# Fitting a Helical Minibinder to a DUF317 Surface

How do you cover a greasy patch that has charges all around it? This site on a DUF317 domain-containing protein from Actinomycetes mixes hydrophobic side chains with glutamates, arginines and exposed backbone, and any polar group stripped of water needs a new partner.

Target sequence: MDRRELFTLLRGSGVAESELWIEGVHEPRTSPTEFLFLRKGENGWDTGVAERGVWHVITSSPDEDTACARLLRLAQP

Our starting minibinder, 90 residues long: HSLEELEKEERERREAHAKIIAAINFSQNVLENIERISKKDLRRHKKELYRIIEELKEAREKYPNYAKVFQYLITFVKLVIEAVERRLAQ

The two are predicted to dock like this:
């Protein structure tokens, strides 16, 4: 699974655009107050939560597929 | 809106932020070291992870402006508990 597939799945499951920031796919210019993010890290991909301009990395993954799977699981209740 | 109300909002922001950081640091450390931690210590850590979930649920109610972040963190801690349980079953 890549980032575009991840975004399509999350949107299809009802996750709002304002709750997501996915590098290279969906990077809203307006800073939402709270969102899940997936961004390129130094040696892989960082998955985390952001609030009011503060980005908290929760996990780092060596490849995009693993990182996408982790963000997908975090977005599920 | 009084100065007291603005000071309360700032205090709540700091309190919520501190709870976010503490929950991430403990849970991330367990996950990152899960293969190196003894099963005895993992059982102790699982109890602490459950306590963290209850603390996050209380914070979600107390700090509604941060409720979504607290919900995402509850989900993360549950995923860490699942990983611990898989390790304990080995």
């Amino acid at each position: 699974m890549d980032r575009r597939e991840l975004f399509t799945l999350l949107r299809g499951s009802g996750v709002a655009e304002s709750e997501l920031w996915i590098e290279g796919v969906h990077e809203p210019r307006t800073s939402p107050t709270e969102f899940l993010f997936l961004r390129k890290g130094e040696n892989g991909w960082d998955t985390g939560v952001a609030e009011r301009g503060v980005w908290h990395v929760i996990t780092s993954s060596p490849d995009e597929d693993t990182a996408c799977a982790r963000l997908l699981r975090l977005a599920q209740p | 809106h009084s100065l007291e109300e603005l000071e309360k909002e700032e205090r709540e922001r700091r309190e919520a932020h501190a709870k976010i950081i503490a929950a991430i640091n403990f849970s991330q450390n367990v996950l990152e070291n899960i293969e190196r931690i003894s099963k005895k210590d993992l059982r102790r850590h699982k109890k602490e992870l459950y306590r963290i979930i209850e603390e996050l649920k209380e914070a979600r109610e107390k700090y509604p402006n941060y409720a979504k972040v607290f919900q995402y963190l509850i989900t993360f801690v549950k995923l860490v508990i699942e990983a611990v349980e898989r390790r304990l079953a080995q």

All the structures and binding effects here come from a predictive model, not from experiments. Each variant edits the best binder so far, called the reference, and is compared with it.

## 1. Tyr72Asn + Leu73Phe

On binder helix 3, Tyr72 rests against target Leu36 and Val49, and Leu73 against Ile58. Is this variant predicted to bind less well? Yes, far less well. No reliable pose emerges; losing the aromatic cover or crowding the neighboring position could be responsible.

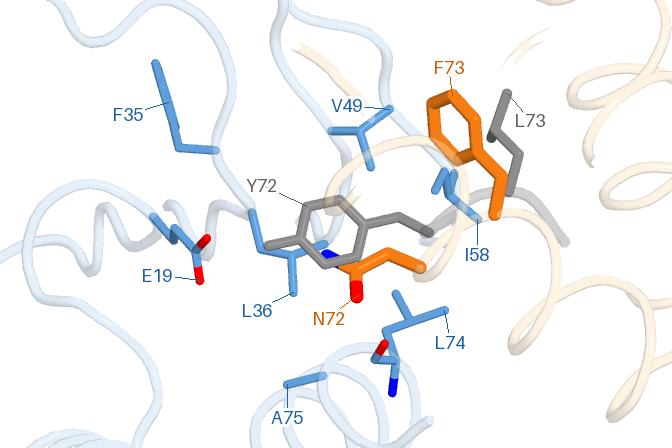
Tyr72Asn + Leu73Phe overlaid on the reference pose near target Leu36, Val49 and Ile58, with old side chains gray, new ones orange and target residues blue. Each close-up shows one of several predicted models, with close polar atoms joined by dashes; some don't hold up in repeat predictions, and the text doesn't count them.

## 2. Leu31Glu + Thr75Asn

Leu31 on helix 1 grazes target Thr59 and Arg70; Thr75 on helix 3 meets target Leu74. Is this a predicted improvement? Yes, a large one, and it becomes the reference. Glu31 forms a salt bridge with Arg70, while Asn75 hydrogen-bonds to the target backbone at Leu74 and Gln76. Both polar pairings plausibly contribute.

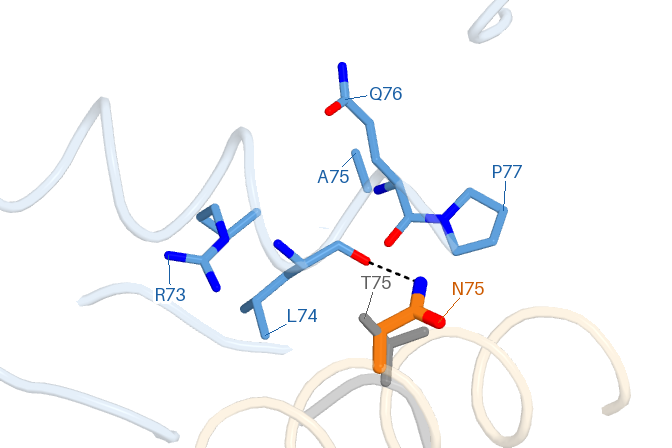
Thr75Asn beside target Leu74, Gln76 and Pro77.

## 3. Glu12Asp + Asn65Asp

Glu12 on helix 1 makes no lasting contact, and loop residue Asn65 brushes target Glu34 and Arg52. Do we expect a stronger binder? No, it binds about as well in the model, so the reference stays. Asp65 gains a salt bridge to Arg52, perhaps too exposed to water to add much.

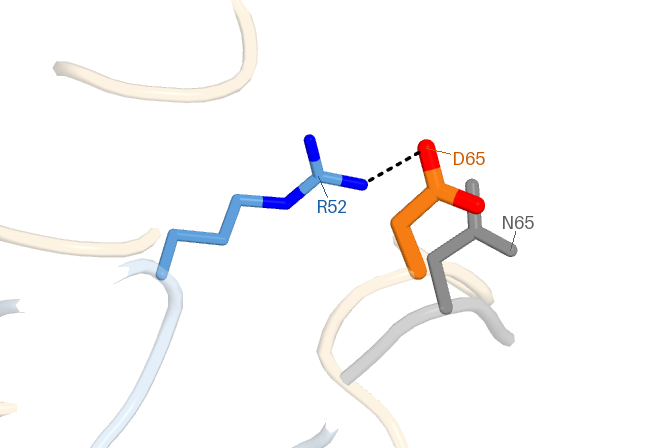
Asn65Asp beside target Arg52.

## 4. Ile24Asn + Glu82Ile

Ile24 on helix 1 lies against target His56 and Ile58; Glu82 on helix 3 pairs with target Arg73. How does predicted binding shift, if at all? Downward. Asn24 hydrogen-bonds to the backbone of target Val57, but that apparently cannot repay the lost salt bridge and hydrophobic cover.

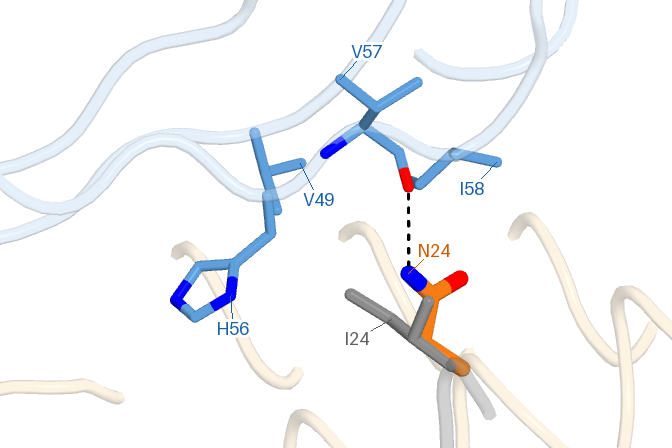
Ile24Asn beside target His56, Val57 and Ile58.

## 5. Gln28Thr + Asn75Tyr

Both original amides bond to target backbone: Gln28, on helix 1, at Val57 and Ile58, and Asn75 at Leu74 and Gln76. Does the modelled variant bind less well? Yes, less well. Both replacements still touch the target but lose those hydrogen bonds, suggesting that contact alone is a poor substitute.

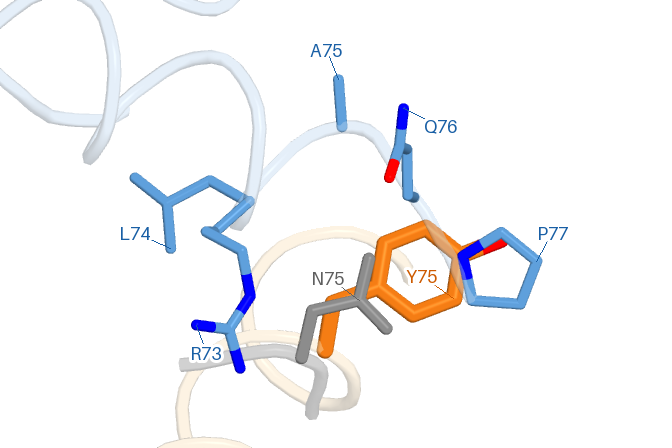
Asn75Tyr beside target Gln76 and Pro77.

## 6. Ile20Ser + Asn75Ile

Ile20 on helix 1 covers target Glu51 and His56, while Asn75 holds the backbone near the target's end. Is an improvement predicted? No, a long step backward. The binder has no dependable placement, though serine offers little packing surface and isoleucine's side chain cannot hydrogen-bond.

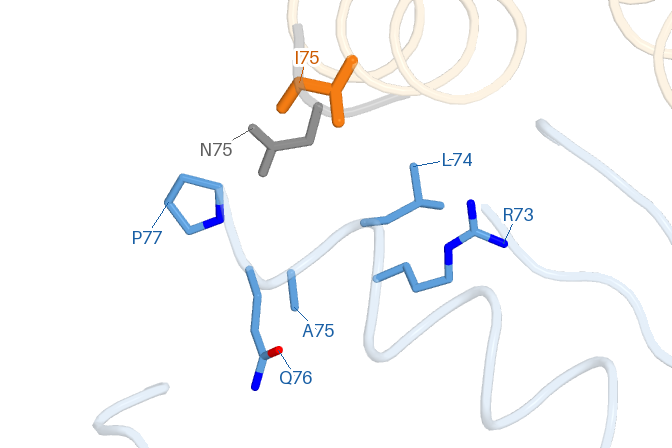
Asn75Ile near target Leu74 and Gln76.

## 7. Lys68His + Tyr72Asn

Lys68 on helix 3 forms a salt bridge with target Glu19, which Tyr72 also hydrogen-bonds while covering Leu36 and Val49. Is the computed binding stronger? No, much weaker, with no trustworthy pose. Tyr72Asn has now featured in two such results, which casts suspicion without isolating it.

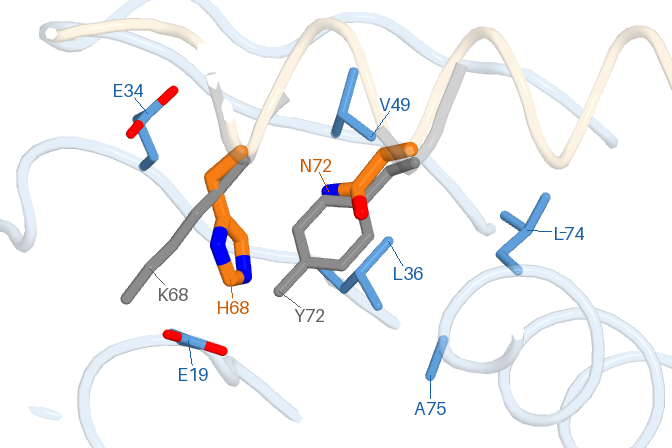
Lys68His + Tyr72Asn overlaid on the reference pose near target Glu19, Leu36 and Val49.

## 8. His17Val + Asn75Trp

His17 on helix 1 hydrogen-bonds to target Glu51 and touches Val54; Asn75 bonds to target backbone. Which way, if any, does predicted binding move? Sharply downward. Val17 only skims the surface, and Trp75 leans on target Ala75, Gln76 and Pro77. The missing hydrogen bonds probably outweigh the added bulk.

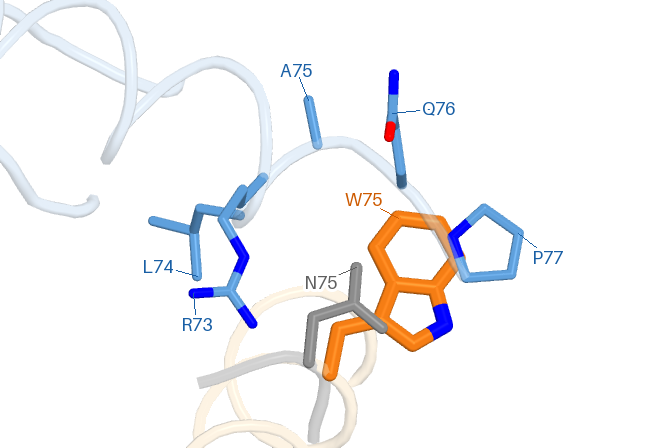
Asn75Trp beside target Ala75, Gln76 and Pro77.

## 9. Glu31Leu + Tyr66Phe

Glu31 pairs with target Arg70, and loop residue Tyr66 lies over target Glu51 and Arg52, hydrogen-bonding to the latter. Should we expect poorer binding? Yes, the prediction is poorer. The salt bridge disappears, Phe66 keeps only Glu51, and binder Gln28 loses its backbone bonds. Any of these losses might matter.

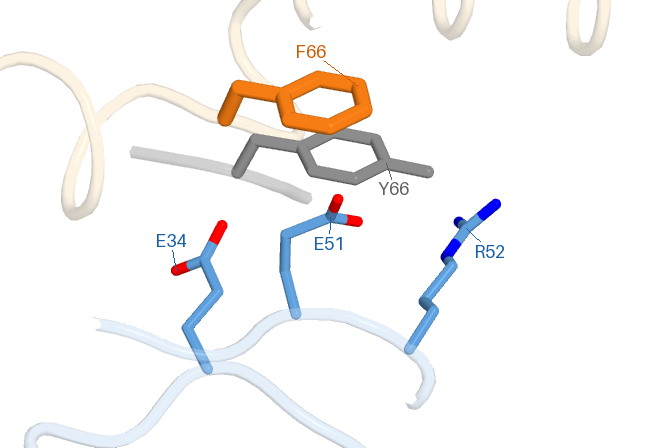
Tyr66Phe beside target Glu51 and Arg52.

## 10. Gln28Tyr + Val69Ile

Gln28 holds the backbone of a target strand; Val69 on helix 3 nestles among target Glu34, Val49 and Glu51. Is this an improvement in the model? No, a large step backward. Ile69 keeps those neighbors, but Tyr28 trades backbone bonds for contact with target Thr59, which may be the costlier change.

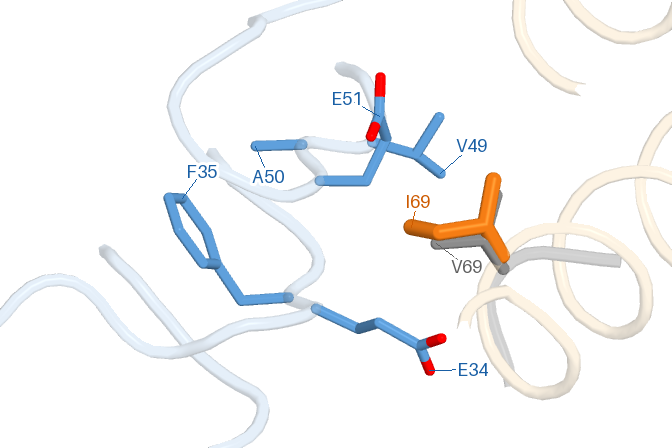
Val69Ile among target Glu34, Val49 and Glu51.

## 11. Ala67Arg + Val69Leu

Ala67 on helix 3 just reaches target Glu34, against which Val69 also sits. Is a stronger binder predicted? No, a weaker one. Arg67 gains no partner, and binder Tyr66 and Tyr72 lose their hydrogen bonds. Leu69 keeps valine's neighbors, but its bulk may nudge the interface out of alignment.

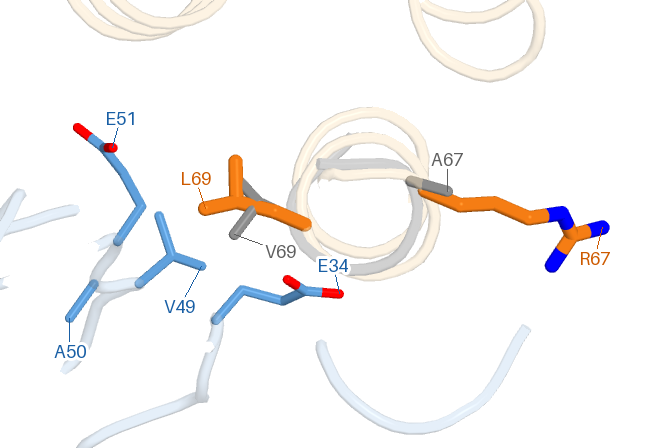
Ala67Arg + Val69Leu near target Glu34, Val49 and Glu51.

## 12. Gln28Thr + Glu31Asn

Gln28 bonds to the backbone of target Val57 and Ile58, and Glu31 pairs with target Arg70. Can you tell how modelled binding shifts? It shifts downward. Thr28 merely rests on Ile58, and Asn31 makes no salt bridge. The shorter, neutral replacements seem to lack the necessary reach and charge.

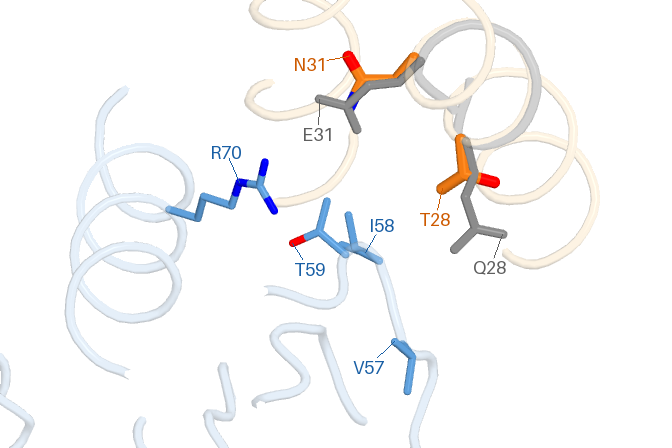
Gln28Thr + Glu31Asn near target Val57, Ile58 and Arg70.

## 13. Ile24Arg + Leu79Arg

Ile24 covers target His56 and Ile58; Leu79 on helix 3 lies along target Arg73. Is this variant expected to bind less well? Yes, far less well, and its pose is uncertain. One new charge would face a largely hydrophobic patch and the other an arginine, both plausibly unfavorable.

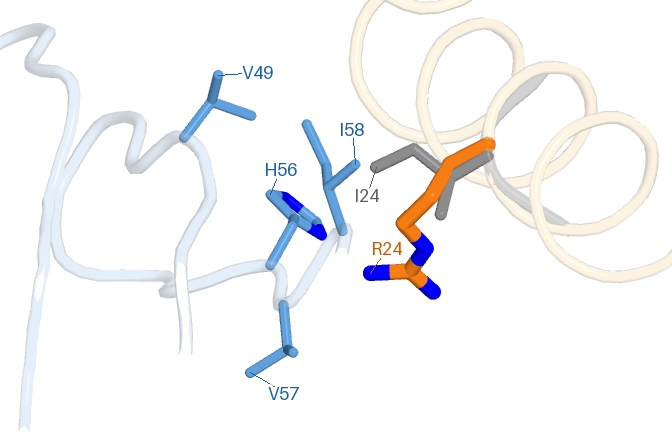
Ile24Arg overlaid on the reference pose near target His56 and Ile58.

## 14. Ile20Gly + Glu82Arg

Ile20 meets target Glu51 and His56, and Glu82 pairs with target Arg73. Does the prediction improve? No, it falls a long way. Gly20 loses steady contact, and Arg82 only grazes target Pro77. Lost packing, reversed charge and glycine's tendency to loosen helices could all contribute.

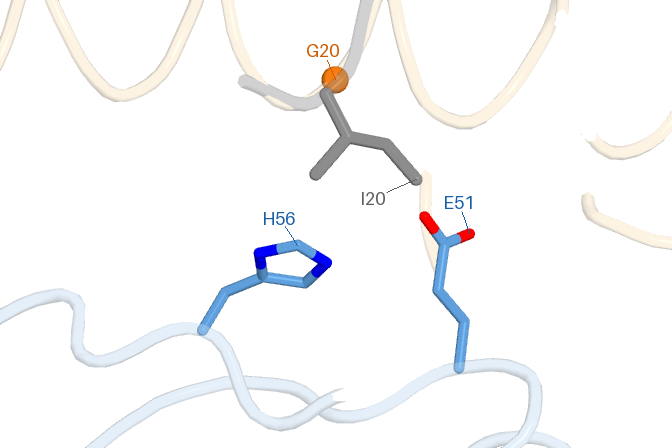
Ile20Gly beside target Glu51 and His56.

## 15. Val69Thr + Leu79Tyr

Val69 sits among target Glu34, Val49 and Glu51, and Leu79 against target Arg73. Is this a stronger binder in the model? Yes, stronger, and both edits join the reference. Thr69, about valine's size, adds a hydrogen bond to Glu34, while Tyr79 spans target Arg70 and Arg73. Aromatic rings suit arginine's flat, charged end, so either edit may help.

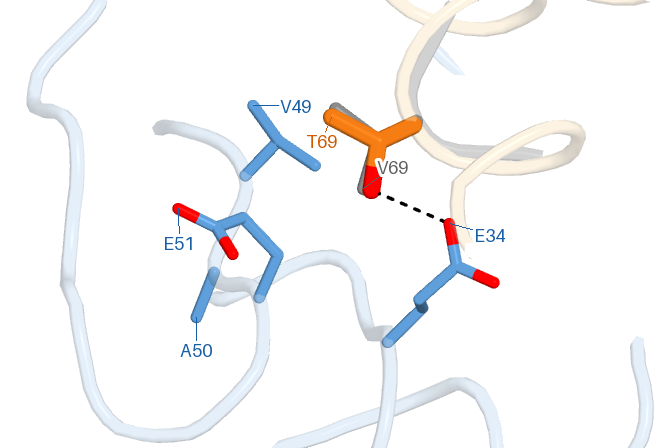
Val69Thr among target Glu34, Val49 and Glu51.

## 16. Tyr72Leu + Leu73Arg

Tyr72 engages target Glu19, Leu36 and Val49, while Leu73 lightly touches target Val49 and Ile58. How does computed binding shift? Steeply downward, leaving no credible pose to inspect. Removing the ring and burying a charge are both reasonable suspects.

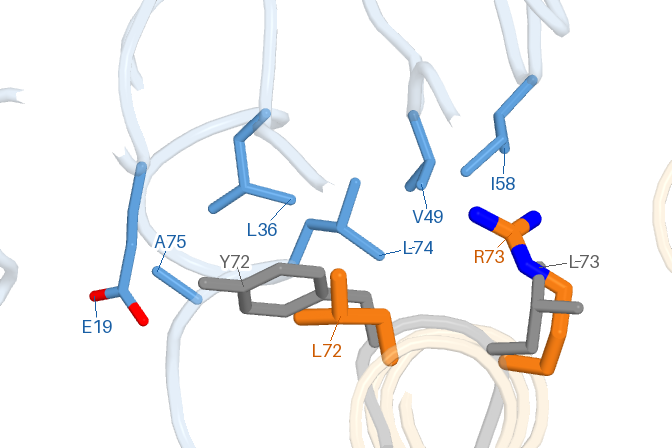
Tyr72Leu + Leu73Arg overlaid on the reference pose near target Leu36, Val49 and Ile58.

## 17. His17Arg + Tyr72Trp

His17 now only brushes target Glu51 and Val54; Tyr72 bonds to target Glu19 and covers Leu36 and Val49. Is this variant predicted to bind less well? No, it binds better and becomes the reference. Arg17 forms a salt bridge with Glu51. Trp72 gives up the hydrogen bond but extends onto target Glu34 and Phe35. Charge pairing, broader coverage or both may explain the gain.

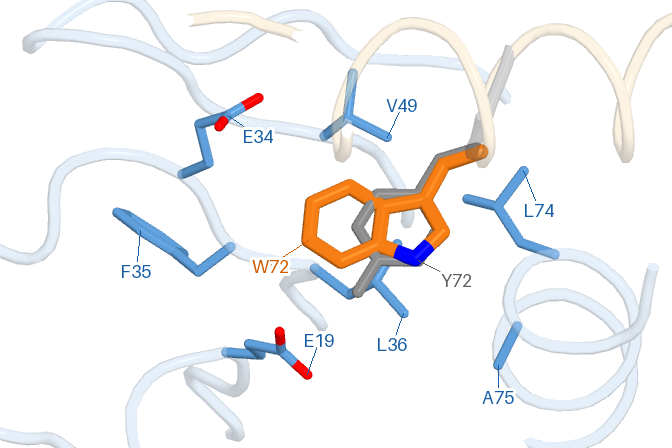
Tyr72Trp among target Glu19, Glu34, Phe35, Leu36 and Val49.

## 18. Ile20His + Leu73Trp

Ile20 rests on target Glu51 and His56, and Leu73 scarcely reaches target Val49 and Ile58. Is this a predicted improvement? No, a step backward. Trp73 presses on Val49, but His20 has no steady contact and binder Ile24 leaves Ile58, suggesting that helix 1 seats less well.

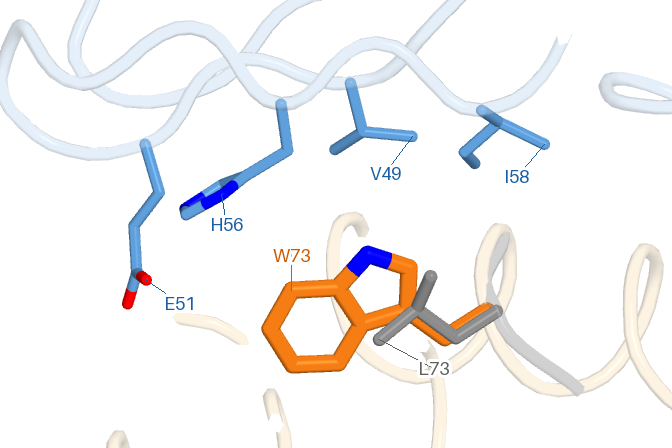
Leu73Trp near target Val49 and Ile58.

## What this target wants

The best design overall is variant 17, predicted to bind far better than the start. It carries Leu31Glu + Thr75Asn, Val69Thr + Leu79Tyr and His17Arg + Tyr72Trp.

Final sequence: HSLEELEKEERERREARAKIIAAINFSQNVEENIERISKKDLRRHKKELYRIIEELKEAREKYPNYAKTFQWLINFVKYVIEAVERRLAQ

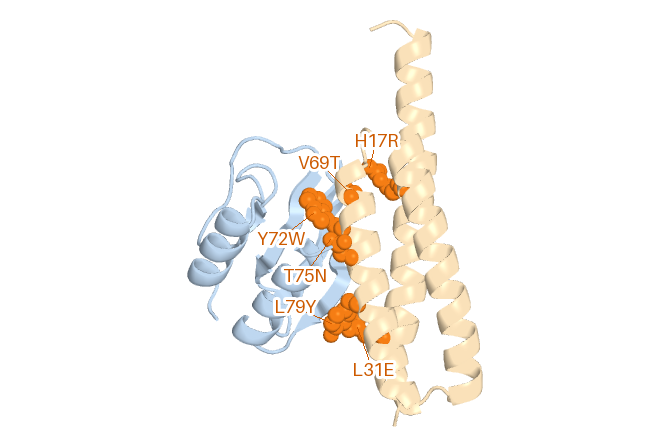
The final complex, with the target pale blue, the binder pale orange and side chains that differ from the start as orange spheres.

Because the edits came in pairs, preferences at single positions remain inferences. The predictions favor a hydrophobic center: binder Ile20, Ile24 and Phe76 over the target's His56 and Ile58 patch, and a large aromatic at binder position 72 over target Leu36 and Val49.

Around it, they favor polar groups with definite partners. Binder Gln28 and Asn75 offer amides to target backbone, the compact Thr69 bonds to target Glu34, and binder Tyr66 and Tyr79 lie against arginines. Binder Arg17, Glu31, Lys68 and Glu82 complement target Glu51, Arg70, Glu19 and Arg73, respectively.

They disfavor shrinking or charging the hydrophobic center, enlarging binder positions 69 and 73, pointing arginines at target Arg73, and trading backbone hydrogen bonds for bulk.